Learning What a Response Regulator Wants from a Nanobody, One Substitution at a Time

The target is a response regulator from Methylobacterium, possibly a single domain of the full protein: MTGRVDEPVGHPFGFVLSEDEDQRERICRSLSSEGFDVLAFLDVGSAQAWLDEETPEVAIVDGAAGSGFEIVAEIIEARGVRMMSIA
The binder is a nanobody, numbered like the target by simple position along its chain, and it started as: QVQLVESGGGLVQAGGSLRLSCAASGRTSSILAAGWFRQAPGKEREFVAVVRWSSGSTDYAHSVKGRFTISRDNAKNTVYLQMNSLKPEDTAVYYCAVVAYPDPTYARLYWGQGTQVTVSS

Predicted complex (target, then binder):
Amino acid sequence: MTGRVDEPVGHPFGFVLSEDEDQRERICRSLSSEGFDVLAFLDVGSAQAWLDEETPEVAIVDGAAGSGFEIVAEIIEARGVRMMSIA
Amino acid sequence: QVQLVESGGGLVQAGGSLRLSCAASGRTSSILAAGWFRQAPGKEREFVAVVRWSSGSTDYAHSVKGRFTISRDNAKNTVYLQMNSLKPEDTAVYYCAVVAYPDPTYARLYWGQGTQVTVSS
């Protein structure tokens, strides 16, 4: 076991979960400029459906108190995905 | 696999209380978080409450804060929702949600079948 995997043919996935349309668009542009194929979601159900099939290279979960988005963040963190902060 | 069994739903008058339970069975040795969501007819499923399994920290939708309390029992792999001061607007199917990873798979979100809560005026 080499501890390293050859890069896939396409771009790595960037995952975004945010209810705020303007913030979601800004994050998507930022991650795209860094070379990620960005998947953006606004709710837990659609985010979970994608995570059932894929794991992203990086993720940003932008949820206010009361959003419930931390349940998605728990999945991402448990898989060891790099969780990025909104600067 | 993880199997979730909800109970405690029913018909109650406004101002009343109900307690929902959700027991997780199967490969549940690594529950990370659990919560409740609800879906009223013609509406999208919405967040109600979540509890982080290890710390016990909680969060709530603004519409239920102060009226509903989520809790869990680690030994029984069970999450609860105490619903007080119920309003007709709380009428919905309530779904249990659990984040766990059964060995050897990776962390996933599992859903219960839902339990109906009906609050009459």
No laboratory test stands behind what follows: the structures and the effects on binding are all a model's predictions.

The first mutant carried V50L, in the second binding loop (CDR2). It was predicted to bind better than the starting design and became the incumbent. Before and after, residue 50 lay against the target's E70. Elsewhere, the binder's D59 let go of A65 and W111 lost some of its contact with Q48, so the listed contacts do not explain the gain. One possibility is that leucine, slightly larger than valine and just as greasy, filled space a little better.

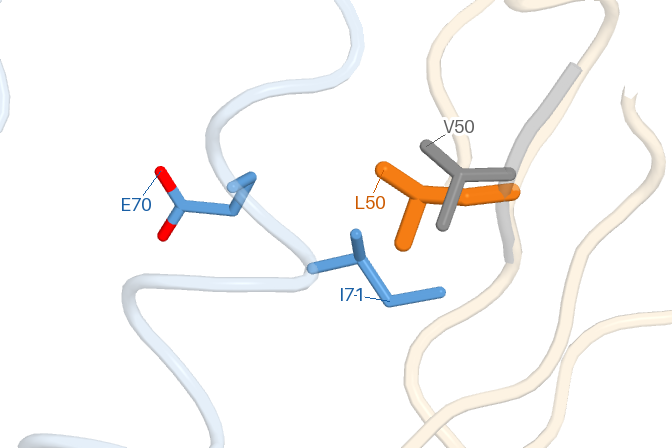
Close-up of V50L, with the old side chain in gray, the new one in orange and the target's E70 and I71 in blue. Only one of the repeated predictions is pictured each time, with dashes for its possible hydrogen bonds; some don't hold up in repeat predictions, and the text doesn't count them.

Next came a double mutant, L32Y/Y106L, changing the first binding loop (CDR1) and the third (CDR3). It ranked higher than the incumbent and replaced it. L32 had made only slight contact with the target's E74 and A78; Y32 rested on both and also on E77. At the other site, Y106 had covered the target's R79, while L106 only grazed it. The wider reach of the tyrosine ring may have helped, but the two substitutions were made together, so neither can be given the credit. Other contacts shifted too: the binder's R52 lost its salt bridge with E70, while L109 gained contact with I75.

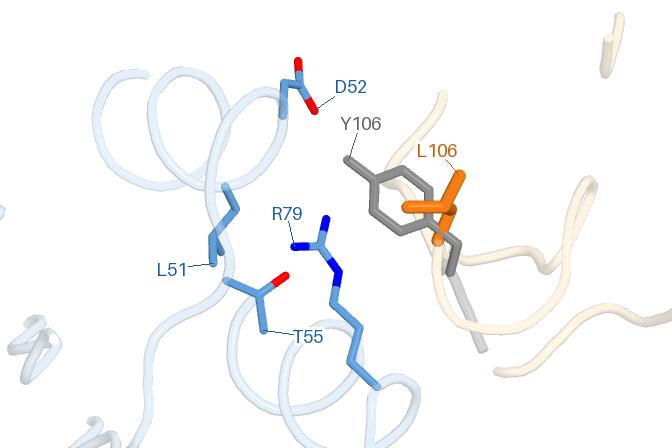
Close-up of Y106L, with the target's L51, D52, T55 and R79.

The mutant L50K/L109D put a charge at two positions, one in CDR2 and one in CDR3. By the model it was far less likely to bind, and the incumbent stayed. L50 had been resting on the target's E70 and I71. L109 had held Q48 through a backbone hydrogen bond, with its side chain against Q48, I71 and I75. The model could not place this mutant reliably, so its new contacts cannot be read. Aspartate is a poor match for the greasy I71 and I75, which may be part of the reason, but the pair does not show how much each substitution cost.

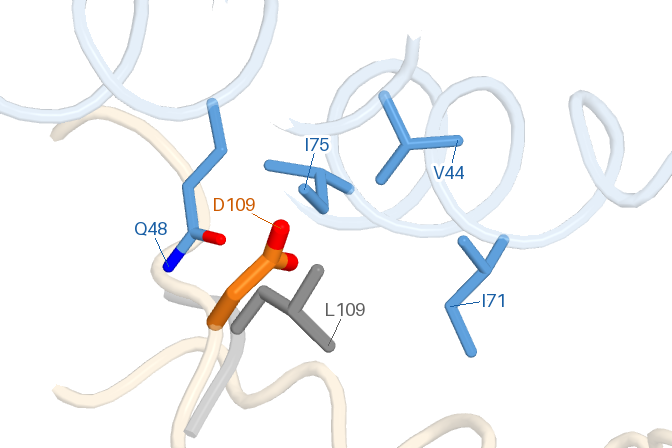
Close-up of L109D, laid onto the earlier design's pose, with the target's V44, Q48, I71 and I75.

Y101R followed, in CDR3. This mutant was expected to bind better than the incumbent and took its place. Y101 had lain against the target's A78. R101 instead used its side chain to hydrogen-bond with the backbone of that same residue. Since alanine offers only a tiny side chain to lean on, a polar group that bonds to its backbone may be the better use of this position.

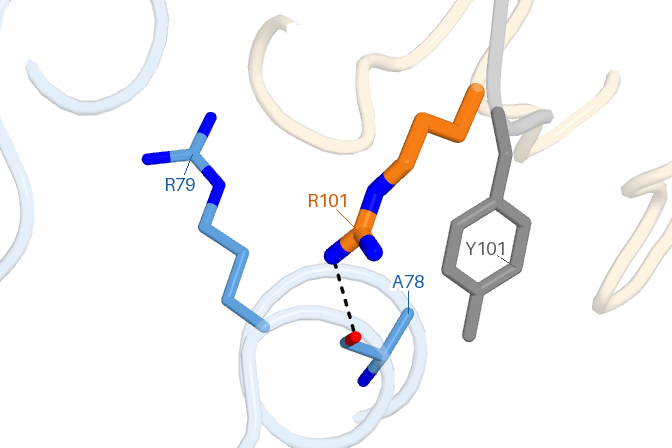
Close-up of Y101R, with the target's A78 and R79.

L106N swapped a greasy CDR3 side chain for a polar one. The model ranked the mutant level with the incumbent, which was kept. Both L106 and N106 sat against the target's R79. Nearby, the binder's R108 lost its salt bridge with D52, yet no clear penalty followed. Arginine has both a carbon-rich stem and a charged end, which may be why R79 accepted either kind of neighbor.

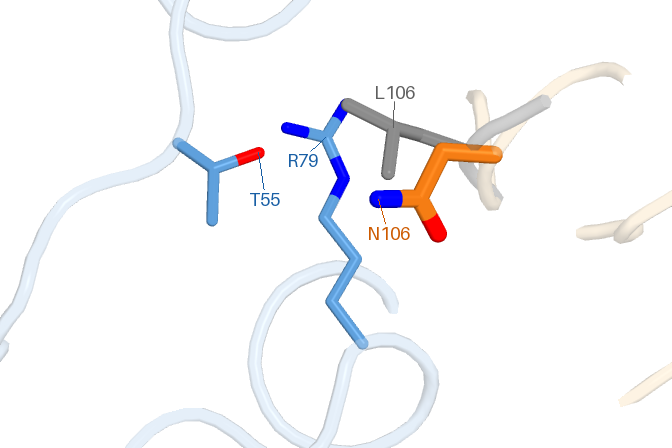
Close-up of L106N, with the target's T55 and R79.

The mutant Y32F/R52W changed CDR1 and CDR2 together. It was predicted to bind far worse, and the incumbent was retained. Y32 had been resting on the target's A78, and R52 had been paired with E74 in a salt bridge. No dependable placement came out for the mutant, so what F32 and W52 would touch is unknown. Tryptophan has no positive charge to offer E74, a plausible source of trouble, though this pair alone cannot separate the two substitutions.

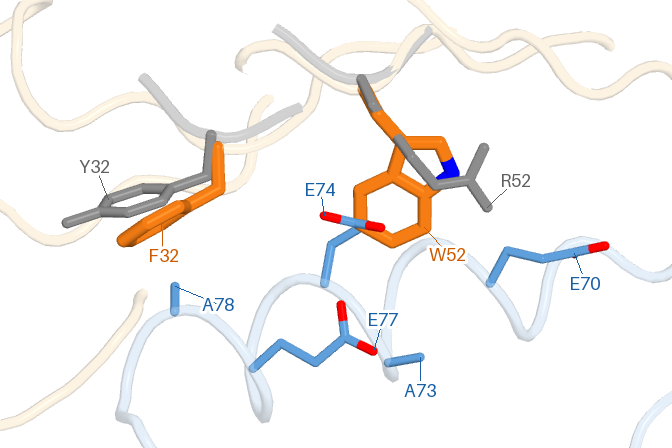
Close-up of R52W and Y32F, laid onto the earlier design's pose, with the target's E70, A73, E74, E77 and A78.

A33V enlarged a small CDR1 residue. The mutant was expected to bind about as well as the incumbent, and it was not carried forward. A33 had touched the target's E74; V33 kept that contact and reached I71 as well. Around it, the binder's R52 moved its contact from E74 toward E70, and L50 gave up I71. Valine is still compact and greasy, so it could plausibly sit beside I71 without harm, but the rearrangement brought no predicted gain.

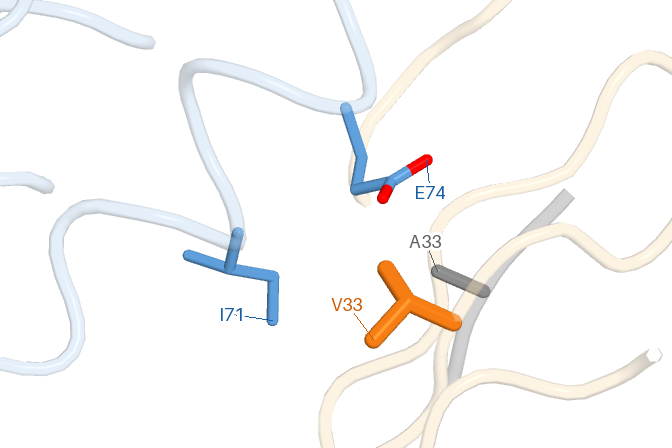
Close-up of A33V, with the target's I71 and E74.

At the same CDR1 position, A33N brought in a polar side chain. This mutant ranked far lower than the incumbent, which remained in place. N33 touched the target's I71 and E74, the same two residues V33 had reached, so the contacts at this position do not account for the drop. The binder's R52 lost contact with E74, and R108 with D52. Asparagine and valine are similar in size, so polarity next to the greasy I71 is the likelier problem.

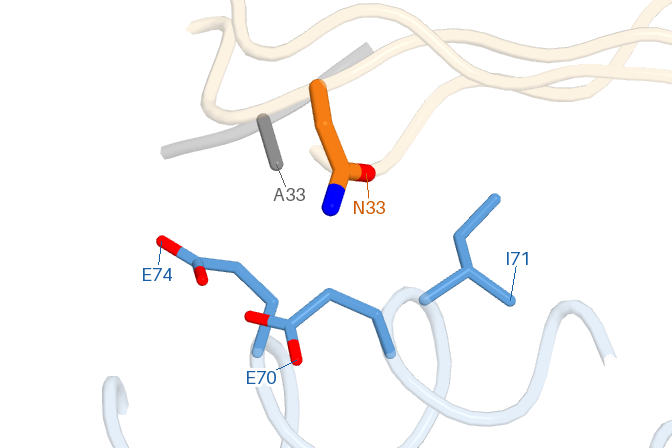
Close-up of A33N, with the target's E70, I71 and E74.

L109Y returned to the middle of CDR3 with a large aromatic side chain. By the model, the mutant was much less likely to bind, and the incumbent held. Y109 still lay against the target's Q48, I71 and I75, and its side chain even hydrogen-bonded to the backbone of I71 and V72. But the backbone hydrogen bond from residue 109 to Q48 was gone, as was the one between the binder's W111 and Q48. Tyrosine is bulkier than leucine, and making room for it may have cost those bonds.

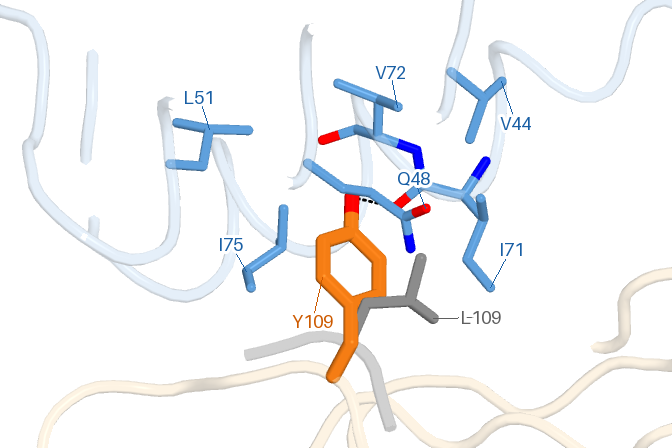
Close-up of L109Y, with the target's V44, Q48, L51, I71, V72 and I75.

A107Y made a similar jump in size two positions earlier in CDR3. Here the mutant was predicted to bind about equally well, and the incumbent was kept. Both A107 and Y107 rested on the target's A78 and held R79 through a backbone hydrogen bond, which does not depend on the side chain. The binder's Y32 picked up contacts with E74 and E77, while R108 lost its salt bridge with D52 and came near the like-charged R79. These changes may have offset one another.

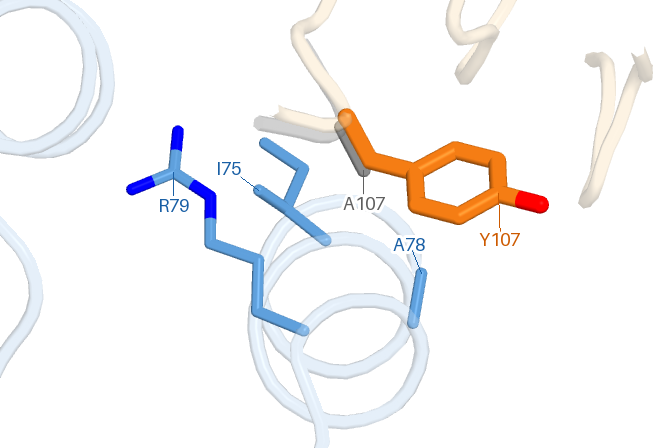
Close-up of A107Y, with the target's I75, A78 and R79.

L109R tested a long, positively charged side chain in CDR3. The mutant ranked far below the incumbent, which stayed. L109 had combined its backbone bond to the target's Q48 with greasy contact against I71 and I75. With R109 the model gave no pose worth trusting, so the fate of those contacts is unclear. A charged group has little to gain beside two isoleucines, which fits the prediction.

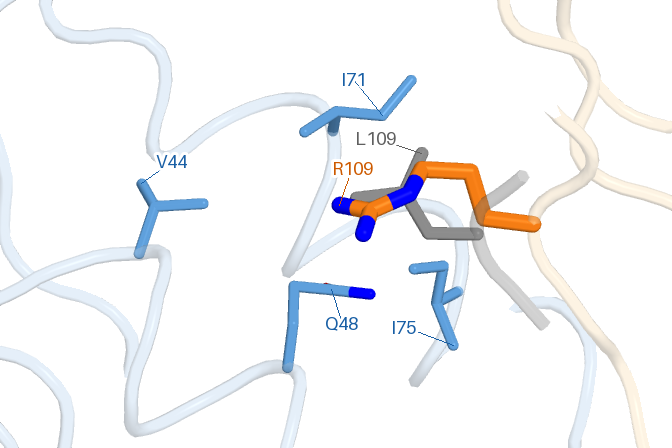
Close-up of L109R, with the target's V44, Q48, I71 and I75.

R52K exchanged one positive charge for another in CDR2. It was expected to make no real difference to binding, and the incumbent was not replaced. R52 had formed a salt bridge with the target's E74; K52 formed salt bridges with both E70 and E74. The binder's D59 also regained a hydrogen bond to the backbone of G66, while L50 lost I71. What the two side chains share is the positive charge, and that may be what matters most beside these glutamates.

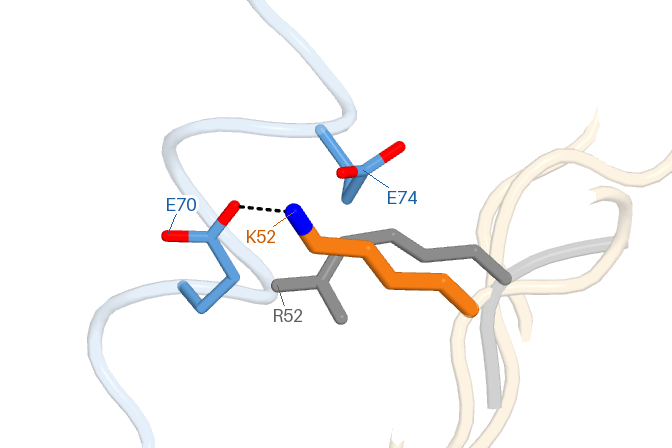
Close-up of R52K, with the target's E70 and E74.

D59E lengthened an acidic CDR2 side chain by one carbon. The model placed the mutant on a par with the incumbent, which was retained. D59 had been touching the target's E70 despite the like charges, and E59 did exactly the same. With both the charge and the contact preserved, a flat result is unsurprising. The awkward pairing with E70 was neither relieved nor clearly worsened.

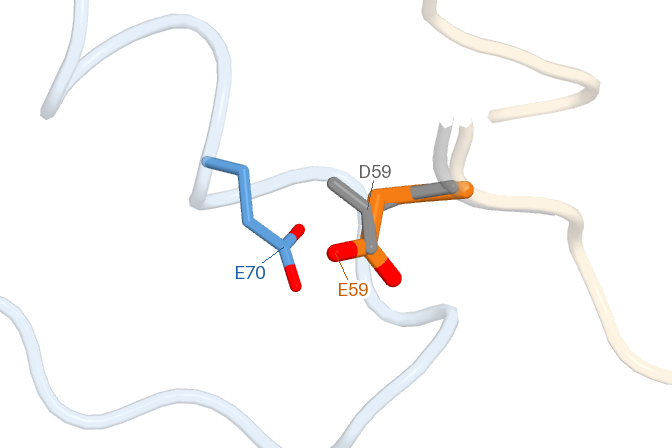
Close-up of D59E, with the target's E70.

R108K was another swap between positively charged residues, this time in CDR3. The mutant was predicted to bind about as well as the incumbent, and the design was left unchanged. R108 had bonded to the target's D52 through both a salt bridge and a hydrogen bond to its backbone. K108 made only faint contact with D52 and R79. Losing so much with so little predicted effect suggests that the link to D52 contributed little, as the flat results for L106N and A107Y also hinted.

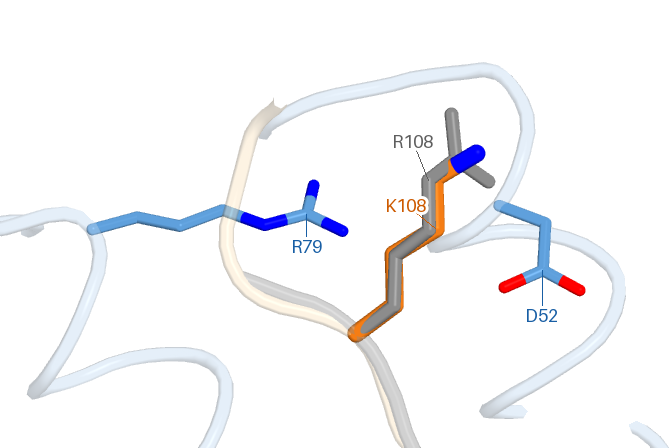
Close-up of R108K, with the target's D52 and R79.

The mutant A33R/D59K added positive charge in CDR1 and CDR2. It was expected to hurt binding badly, and the incumbent stayed. A33 had touched the target's E74, and D59 had sat against the like-charged E70. On charge alone, both substitutions look sensible beside those glutamates, yet the model found no reliable placement. Arginine is far larger than alanine, so crowding at position 33 is one possible reason, but the pair leaves the role of K59 open.

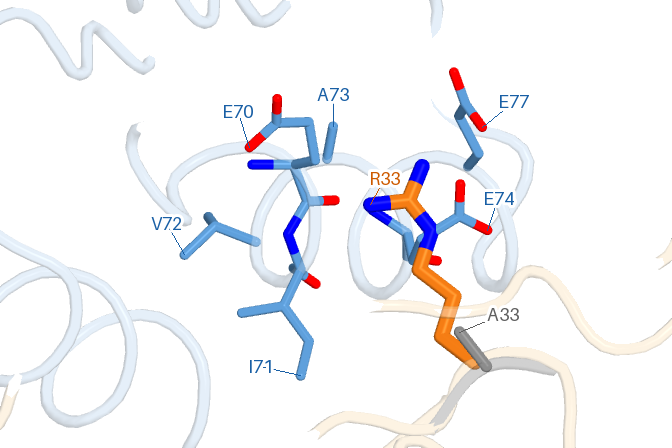
Close-up of A33R, laid onto the earlier design's pose, with the target's E70, I71, V72, A73, E74 and E77.

L106F put an aromatic ring at a CDR3 position already tried with asparagine. Once again the mutant ranked about level with the incumbent, which was kept. F106 lay against the target's R79, as L106 had. Leucine, asparagine and phenylalanine differ widely in size and polarity, so this spot appears to ask little of its side chain beyond contact with R79.

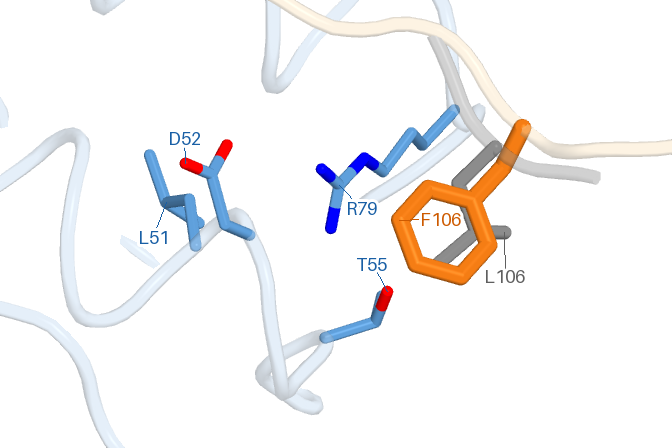
Close-up of L106F, with the target's L51, D52, T55 and R79.

Y32F, seen earlier alongside R52W, was now made alone in CDR1. By itself it was predicted to leave binding about the same, and the incumbent remained. Both Y32 and F32 rested on the target's A78. The two side chains differ only in tyrosine's hydroxyl group, which therefore seems to matter little here. The result also points to W52, alone or in combination, as the likelier cause of the large drop in the earlier double mutant.

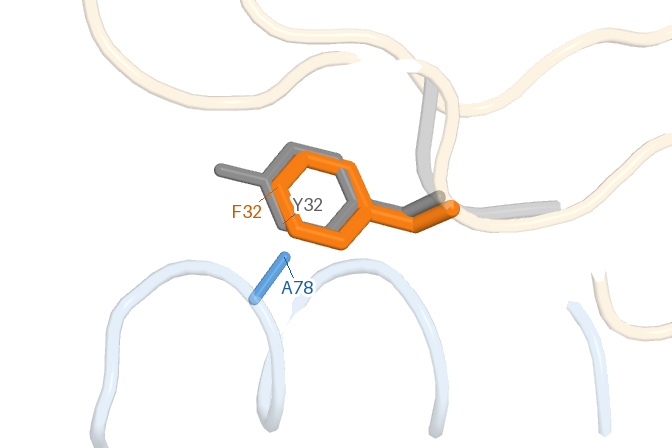
Close-up of Y32F, with the target's A78.

The mutant Y32I/L109Q changed CDR1 and CDR3 together. It ranked far lower than the incumbent, which was not replaced. Y32 had been lying on the target's A78, and L109 had been holding Q48 while covering I71 and I75. The model's placement was too uncertain to show what replaced those contacts. Glutamine is polar where the target is greasy, in line with the other losses at position 109, but the share owed to I32 cannot be told.

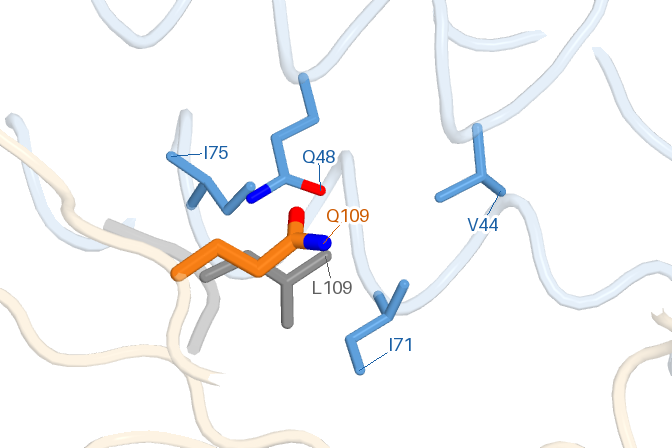
Close-up of L109Q, laid onto the earlier design's pose, with the target's V44, Q48, I71 and I75.

The best design overall was therefore the mutant that had last become the incumbent, with V50L/L32Y/Y106L/Y101R relative to the start. It is predicted to bind far better than the starting design, and its sequence is: QVQLVESGGGLVQAGGSLRLSCAASGRTSSIYAAGWFRQAPGKEREFVALVRWSSGSTDYAHSVKGRFTISRDNAKNTVYLQMNSLKPEDTAVYYCAVVARPDPTLARLYWGQGTQVTVSS

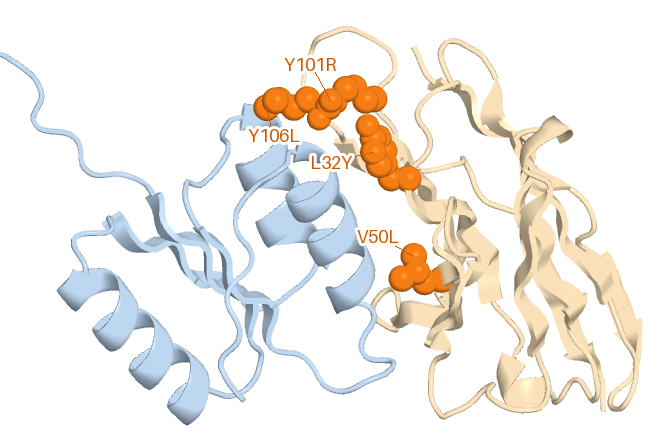
The whole complex, with the target in pale blue, the binder in pale orange and the side chains that differ from the start shown as orange spheres.

What does this target want from a binder? The predictions favor a greasy center ringed by well-placed polar and charged groups. Position 109 is the strictest. Leucine there covers the target's I71 and I75 while its backbone holds Q48; tyrosine and arginine were each predicted to be far worse, and aspartate and glutamine fell just as far in double mutants. Position 33 favors something small and greasy: alanine and valine ranked alike, asparagine did badly, and arginine failed in a pair. At position 50, leucine was preferred to valine, while lysine was tried only alongside a harmful change at 109 and remains unresolved.

Around that center, position 52 favors a positive charge facing E70 and E74, with arginine and lysine equally good and tryptophan best avoided, though it was tested only in a pair. Position 101 favors arginine over tyrosine, bonding to the backbone of A78. An aromatic ring suits position 32, where tyrosine and phenylalanine ranked alike, although tyrosine's advantage over leucine was never isolated. Position 59 accepts either acid, and lysine there remains an open question.

Positions 106, 107 and 108 are more forgiving, and changes there are predicted to matter little, even when the salt bridge to D52 is lost. The binder's F37, F47, V99 and W111 also touch the target but were never varied, so keeping them is the cautious choice. Above all, the predictions advise against placing polar, charged or oversized side chains against I71 and I75, even when they seem to offer new bonds.